Interviewer: A helical proline marks this site on the target, a bacterial DUF1330 domain-containing protein. The binder is a nanobody, numbered sequentially rather than by an antibody scheme.

The target sequence is: MKKSNDKKGYWVAKANVNSPEKQQNYGKLAEAVLEKFKGKFLIRGGRQVTKEGEEYMRNVVVEFPSYKDAVDAYESKEYQDALKVLDGGAERLYAVVEGY

The starting nanobody is: QVQLVESGGGLVQAGGSLRLSCAASGSVYQIFSMGWYRQAPGKERELVAAIINGGRTNYADSVKGRFTISRDNAKNTVYLQMNSLKPEDTAVYYCNFQLLRDVPFGIRLDDYWGKGTPVTVSS

Co-folded model of the target and the binder:
Amino acid sequence: MKKSNDKKGYWVAKANVNSPEKQQNYGKLAEAVLEKFKGKFLIRGGRQVTKEGEEYMRNVVVEFPSYKDAVDAYESKEYQDALKVLDGGAERLYAVVEGY
Amino acid sequence: QVQLVESGGGLVQAGGSLRLSCAASGSVYQIFSMGWYRQAPGKERELVAAIINGGRTNYADSVKGRFTISRDNAKNTVYLQMNSLKPEDTAVYYCNFQLLRDVPFGIRLDDYWGKGTPVTVSS
Repeated sequence: MKKSNDKKGYWVAKANVNSPEKQQNYGKLAEAVLEKFKGKFLIRGGRQVTKEGEEYMRNVVVEFPSYKDAVDAYESKEYQDALKVLDGGAERLYAVVEGY
Repeated sequence: QVQLVESGGGLVQAGGSLRLSCAASGSVYQIFSMGWYRQAPGKERELVAAIINGGRTNYADSVKGRFTISRDNAKNTVYLQMNSLKPEDTAVYYCNFQLLRDVPFGIRLDDYWGKGTPVTVSS
């Protein structure tokens, strides 16, 4: 039986890239955020087949040590600055999710 | 490792039609764009038509209303329907796919090209 503090946190996203340049510049800044908050890519633009619903060109899952860490990373000044650099360069469905 | 194979080129009379196909195999995912370019002897390669992420199409002015680009994502295949062909459409037609690839700290846009399929339009 897992203790409540053993549950991981996740960024779960689908994205369509509109501007490869903006996506690349965002990615450089976002990587530092992942390092600071101990985020780890579990899925990053891997091969995919859409079975149901609207297709997005890439899926991303980042694992954090806790749900709080995942929320704090997203809300951090550093990540919000990265989002300003992204600036419409991708259309995203983005959720912060607690793991099972 | 992506391979592109064009087909459907050949010799046709002016006013005729051809349908070009380009099938991609290998690591084909995160497709940013699919398209067709052409190169006539002594000229630079030029864009003919492209489908960009989200389905938006872009055509060279010289082919608008005559050529139609389409795709079959399940087959990783892009098509060019060429109608009302003119002698000035004579060229080698090249398929191009642009794919996003993840690298440390970002992405890279990789271009892949077919070997080309000749199209000759006689008057």

How do they meet?

Designer: All structures and binding effects here are inferred by computation, not measured. That proline, target P20, lies against binder F32, L100, I107 and L109. Binder D102, in CDR3, forms salt bridges with target R44 and R58. Each mutant is compared with the parent sequence, the best design so far.

Interviewer: What do F32V, L100M and D102S do?

Designer: The predicted effect is negative. Serine still hydrogen-bonds to target R44 and R58 but cannot form salt bridges, and M100 leaves target P20 for R58. Losing the charge pairing is a plausible cause, though no replacement is tested alone.

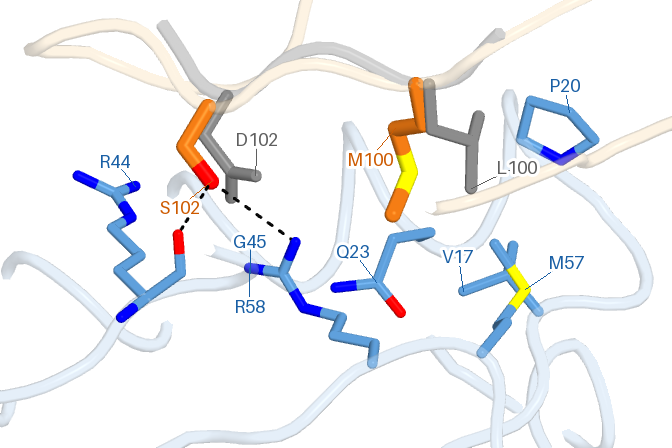
L100M and D102S near target P20, R44 and R58, with old side chains gray, new ones orange and target residues blue. In every panel, a dashed line is a polar contact in that particular model; some don't hold up in repeat predictions, and the text doesn't count them.

Interviewer: And Y29W, I31V, L100N and I107L?

Designer: This mutant is predicted to bind far more weakly, and has no reliable pose. Polar asparagine may suit target V17 and P20 poorly compared with leucine.

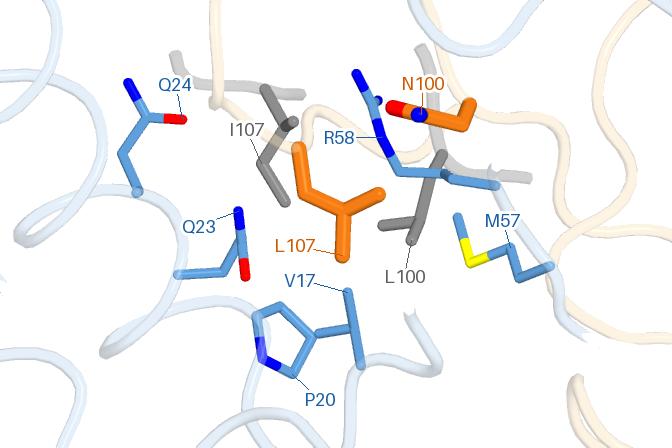
I107L and L100N beside target V17, P20, Q23 and Q24.

Interviewer: What about L100R, D102T, F105A and L109I?

Designer: They are expected to hurt badly. The binder's placement is uncertain, but adding a positive charge while removing a negative one near target R44 and R58 probably works against it.

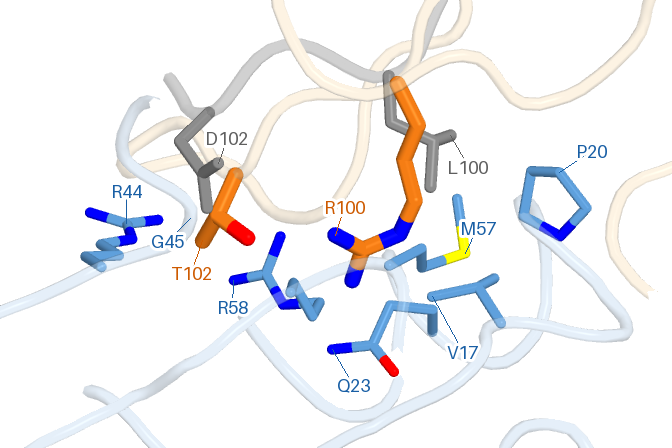
L100R and D102T laid onto the parent's pose, near target V17, R44 and R58.

Interviewer: How do N53Y, I107S and L109Y fare?

Designer: They come out behind in the prediction. Y53 gains packing and a hydrogen bond to target E55 but gives up the bond to the target's V17 backbone. Little S107 only grazes the helix that isoleucine lies against, and binder L100 loses target P20. These losses may outweigh the gains.

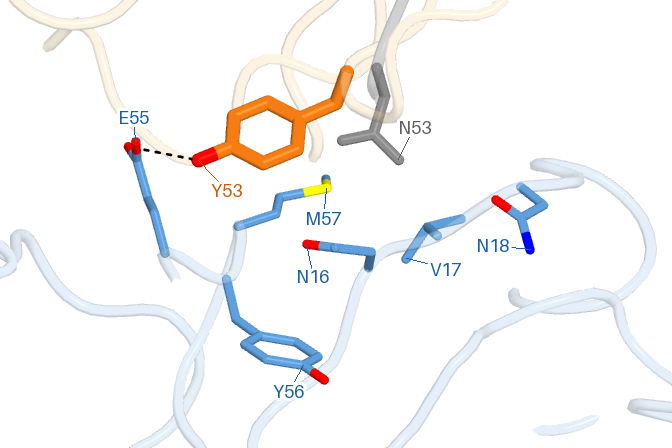
N53Y among target N16, V17, E55 and M57.

Interviewer: What happens with N53Q, F105D, G106R and L109V?

Designer: The mutant is predicted to bind more tightly and becomes the parent sequence. Glutamine, one carbon longer than asparagine, keeps the bond to the target's V17 backbone while packing against N16, V17 and M57. R106 trades a backbone bond to target R44 for contact with Q24, and V109 stays on target P20.

Elsewhere, binder F32 gains target V17 and N18, and framework N73 bonds to target E55, although binder Y29 and L100 shed some packing. The closer fit around target V17 may offset placing D105 near the like charge of target E31.

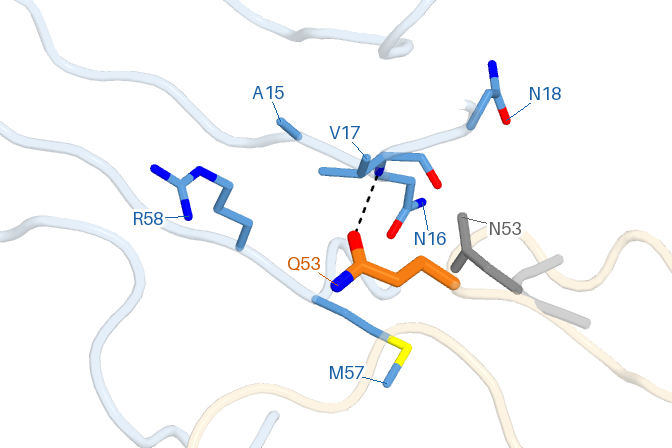
N53Q beside target N16, V17 and M57.

Interviewer: From that parent, what of Q30N, F32W and I107V?

Designer: The predicted effect is strongly negative. The shorter N30 and V107 fall away from target R58 and Q23, respectively. W32 bonds to the target's V17 backbone but loses N18, and binder Q53 stops packing against V17. The looser fit probably costs more than the new bond supplies.

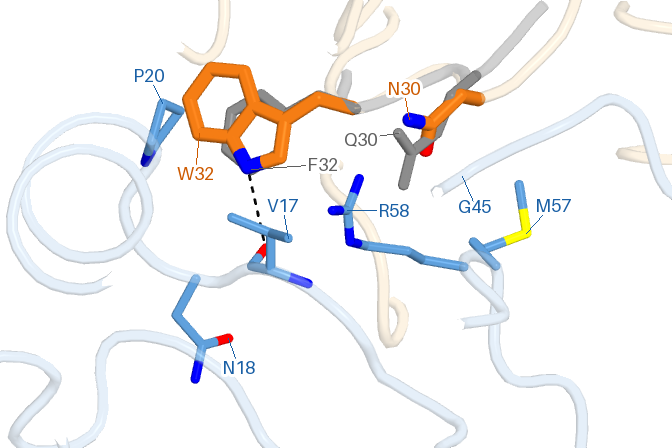
F32W and Q30N near target V17, N18, P20 and R58.

Interviewer: And F32V, L100I and I107L?

Designer: Together they are predicted to weaken binding greatly. V32 loses target N18, and I100 scarcely reaches target V17 and P20, although L107 adds contact with target Q24. Isoleucine branches nearer the backbone than leucine, so shape may matter at position 100 as well as hydrophobicity.

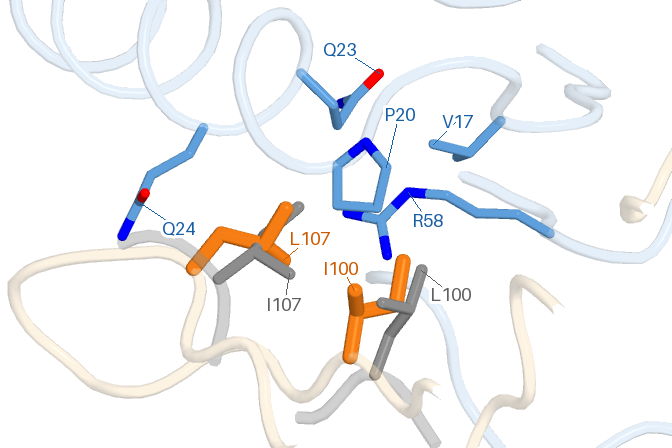
I107L and L100I with target V17, P20, Q23 and Q24.

Interviewer: What follows from Y29V, D102K, R106G and V109I?

Designer: That mutant comes out far behind in the prediction, with no dependable pose. Lysine puts a positive charge where aspartate pairs with the target's arginines, so repulsion is a reasonable suspect.

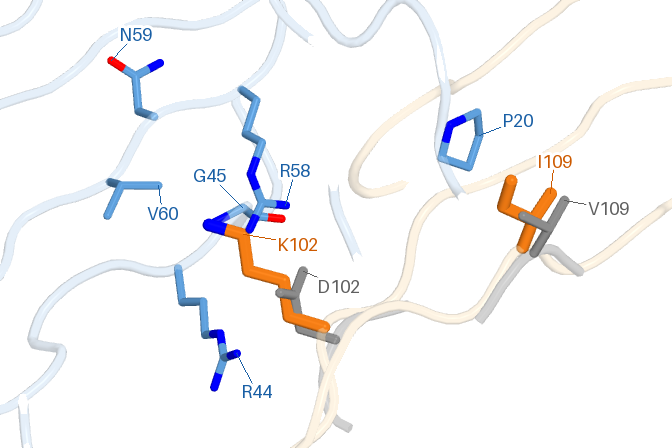
D102K and V109I laid onto the parent's pose, near target P20, R44 and R58.

Interviewer: How about G54D, D102W, D105E and R106K?

Designer: These are expected to hurt severely, and the geometry is unresolved. Positions 105 and 106 keep their charges, whereas bulky, neutral W102 cannot form the salt bridges to target R44 and R58, a likely contributor.

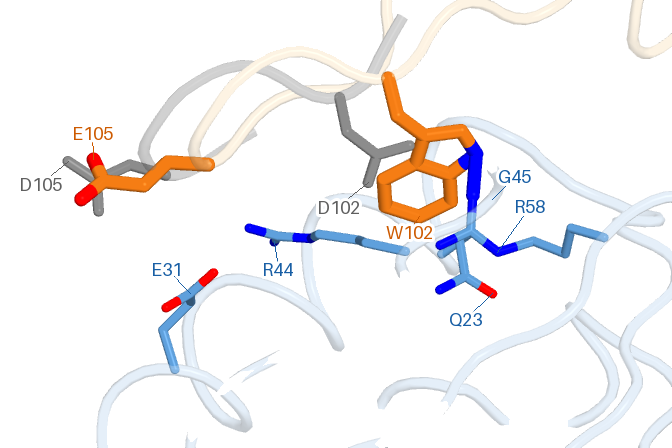
D102W and D105E near target E31, R44 and R58.

Interviewer: What do Q30W, I52T, Q53T and R56H give?

Designer: Binding is predicted to be much weaker, with no trustworthy arrangement. Tryptophan may crowd the spot where Q30 meets target R58, and threonine may be too short to copy Q53's bond to target V17.

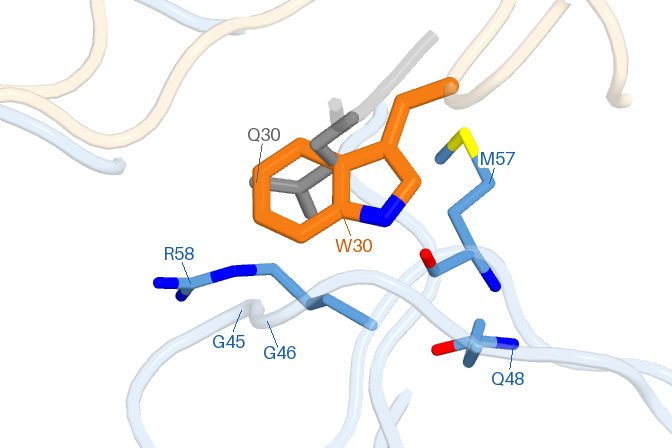
Q30W beside target G45, M57 and R58.

Interviewer: And Q53R, R56G and L100R?

Designer: The predicted effect is large and negative. The new contacts cannot be assigned, but binder Q53 and L100 both rest on target V17 in the parent, and long, charged arginines plausibly fit poorly there.

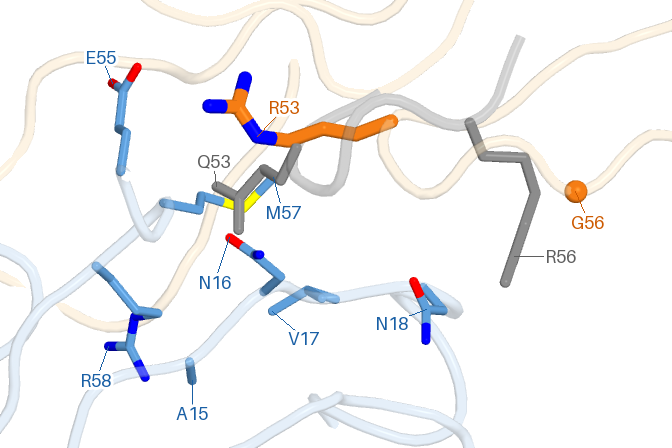
Q53R and R56G near target N16, V17, N18 and M57.

Interviewer: Where do G26E, F32R, D102Y and D105G land?

Designer: Far behind in the prediction, without a settled pose. They remove both the aromatic ring against target P20 and the carboxylate paired with target R44 and R58, and either loss could matter.

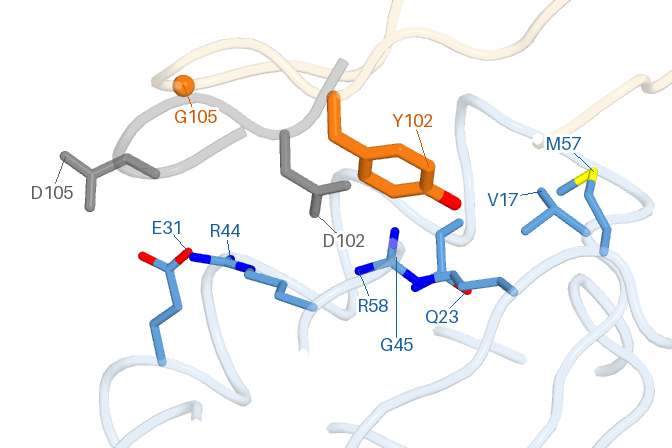
D102Y and D105G with target E31, R44 and R58.

Interviewer: What about I31Y, Q53V, R106T and I107Q?

Designer: They are predicted to weaken binding sharply. Valine lacks glutamine's reach and hydrogen-bonding amide, which may matter beside target V17, but the pose is too uncertain to establish a cause.

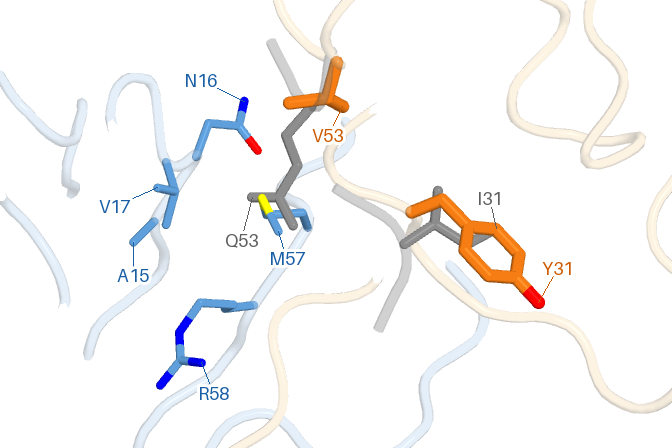
Q53V and I31Y near target N16, V17 and M57.

Interviewer: How do D105T, R106Q and I107L compare?

Designer: They come out ahead in the prediction and are carried into the parent sequence. Neutral T105 removes the like-charge pairing with target E31 and makes backbone hydrogen bonds to Q24 and E31. Q106 only brushes target Q24, but L107 takes up packing and a backbone bond there while keeping target Q23. Charge relief and a better fit on the helix may both contribute. I107L also appears in mutants that fall behind, so it guarantees nothing alone.

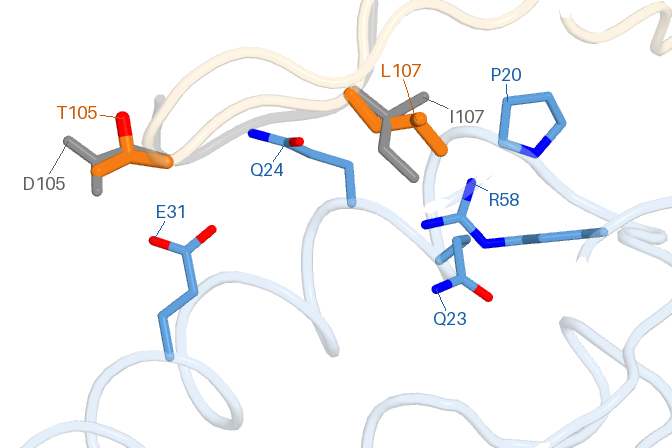
I107L and D105T beside target Q23, Q24 and E31.

Interviewer: From there, what do F32A, I52S, T105Q and L107Y do?

Designer: The mutant is predicted to bind more weakly. The pose shifts, with Y107 bonding to target E31 and R44, and S52 to target N18. However, A32 loses target N18, the backbone bonds to target Q24 disappear, and binder N73 stops packing against target E55. With so many gains too, the contacts do not clearly explain the result.

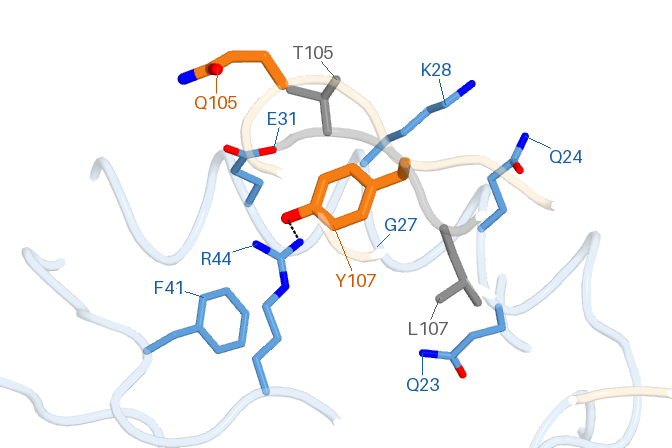
L107Y and T105Q among target Q24, K28, E31 and R44.

Interviewer: And S27E, R56Y, P104G and L107T?

Designer: They are expected to hurt greatly. Y56 bonds to target E91 and G104 to target R44, but positions 105 and 107 lose their backbone bonds to the helix, and T107 loses target Q23. Replacing proline with glycine may also loosen CDR3.

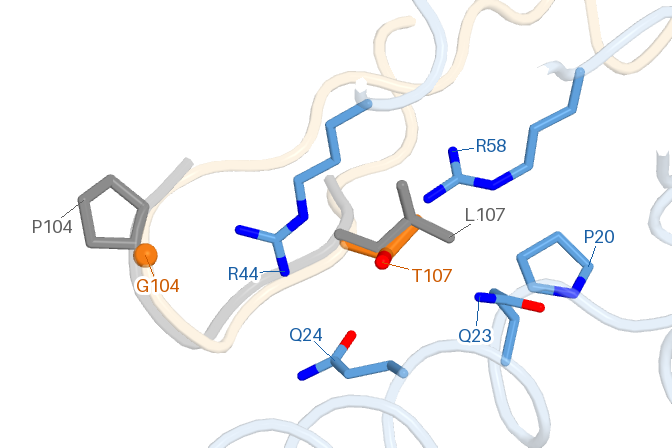
L107T and P104G near target Q23, Q24 and R44.

Interviewer: Which design is best overall?

Designer: The one carrying N53Q, F105T, G106Q, I107L and L109V relative to the start. It is predicted to bind far more tightly than the starting nanobody, with a confidently modelled interface.

Its sequence is: QVQLVESGGGLVQAGGSLRLSCAASGSVYQIFSMGWYRQAPGKERELVAAIIQGGRTNYADSVKGRFTISRDNAKNTVYLQMNSLKPEDTAVYYCNFQLLRDVPTQLRVDDYWGKGTPVTVSS

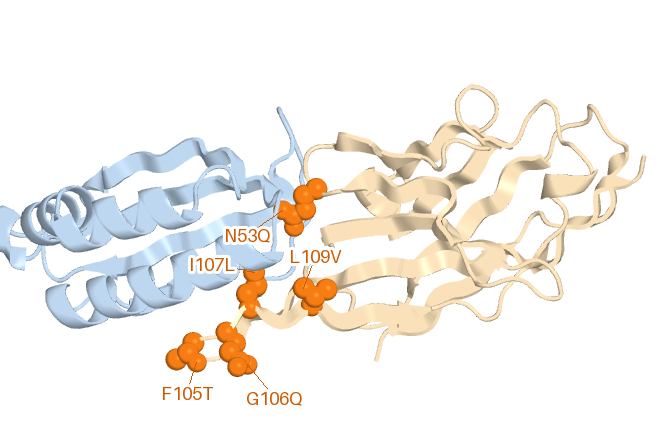
The whole final complex, with the target pale blue, the binder pale orange and side chains that differ from the start as orange spheres.

Interviewer: What does this target want from a binder?

Designer: Because replacements come in groups, each position's role is an inference. The predictions favor aspartate at binder position 102, paired with target R44 and R58, and hydrophobic F32, L100 and V109 over the patch formed by target V17 and P20. They favor glutamine at 53 and 30, reaching the target backbone at V17 and G45 respectively, with framework N73 bonding to target E55. Along the helix bearing target Q23, Q24 and E31, they favor neutral threonine at 105 together with leucine at 107.

They argue against removing the charge at 102, putting polar or charged side chains at 100, shrinking 30, 32 or 107, and accepting new contacts at the cost of the backbone hydrogen bonds with target V17 and Q24.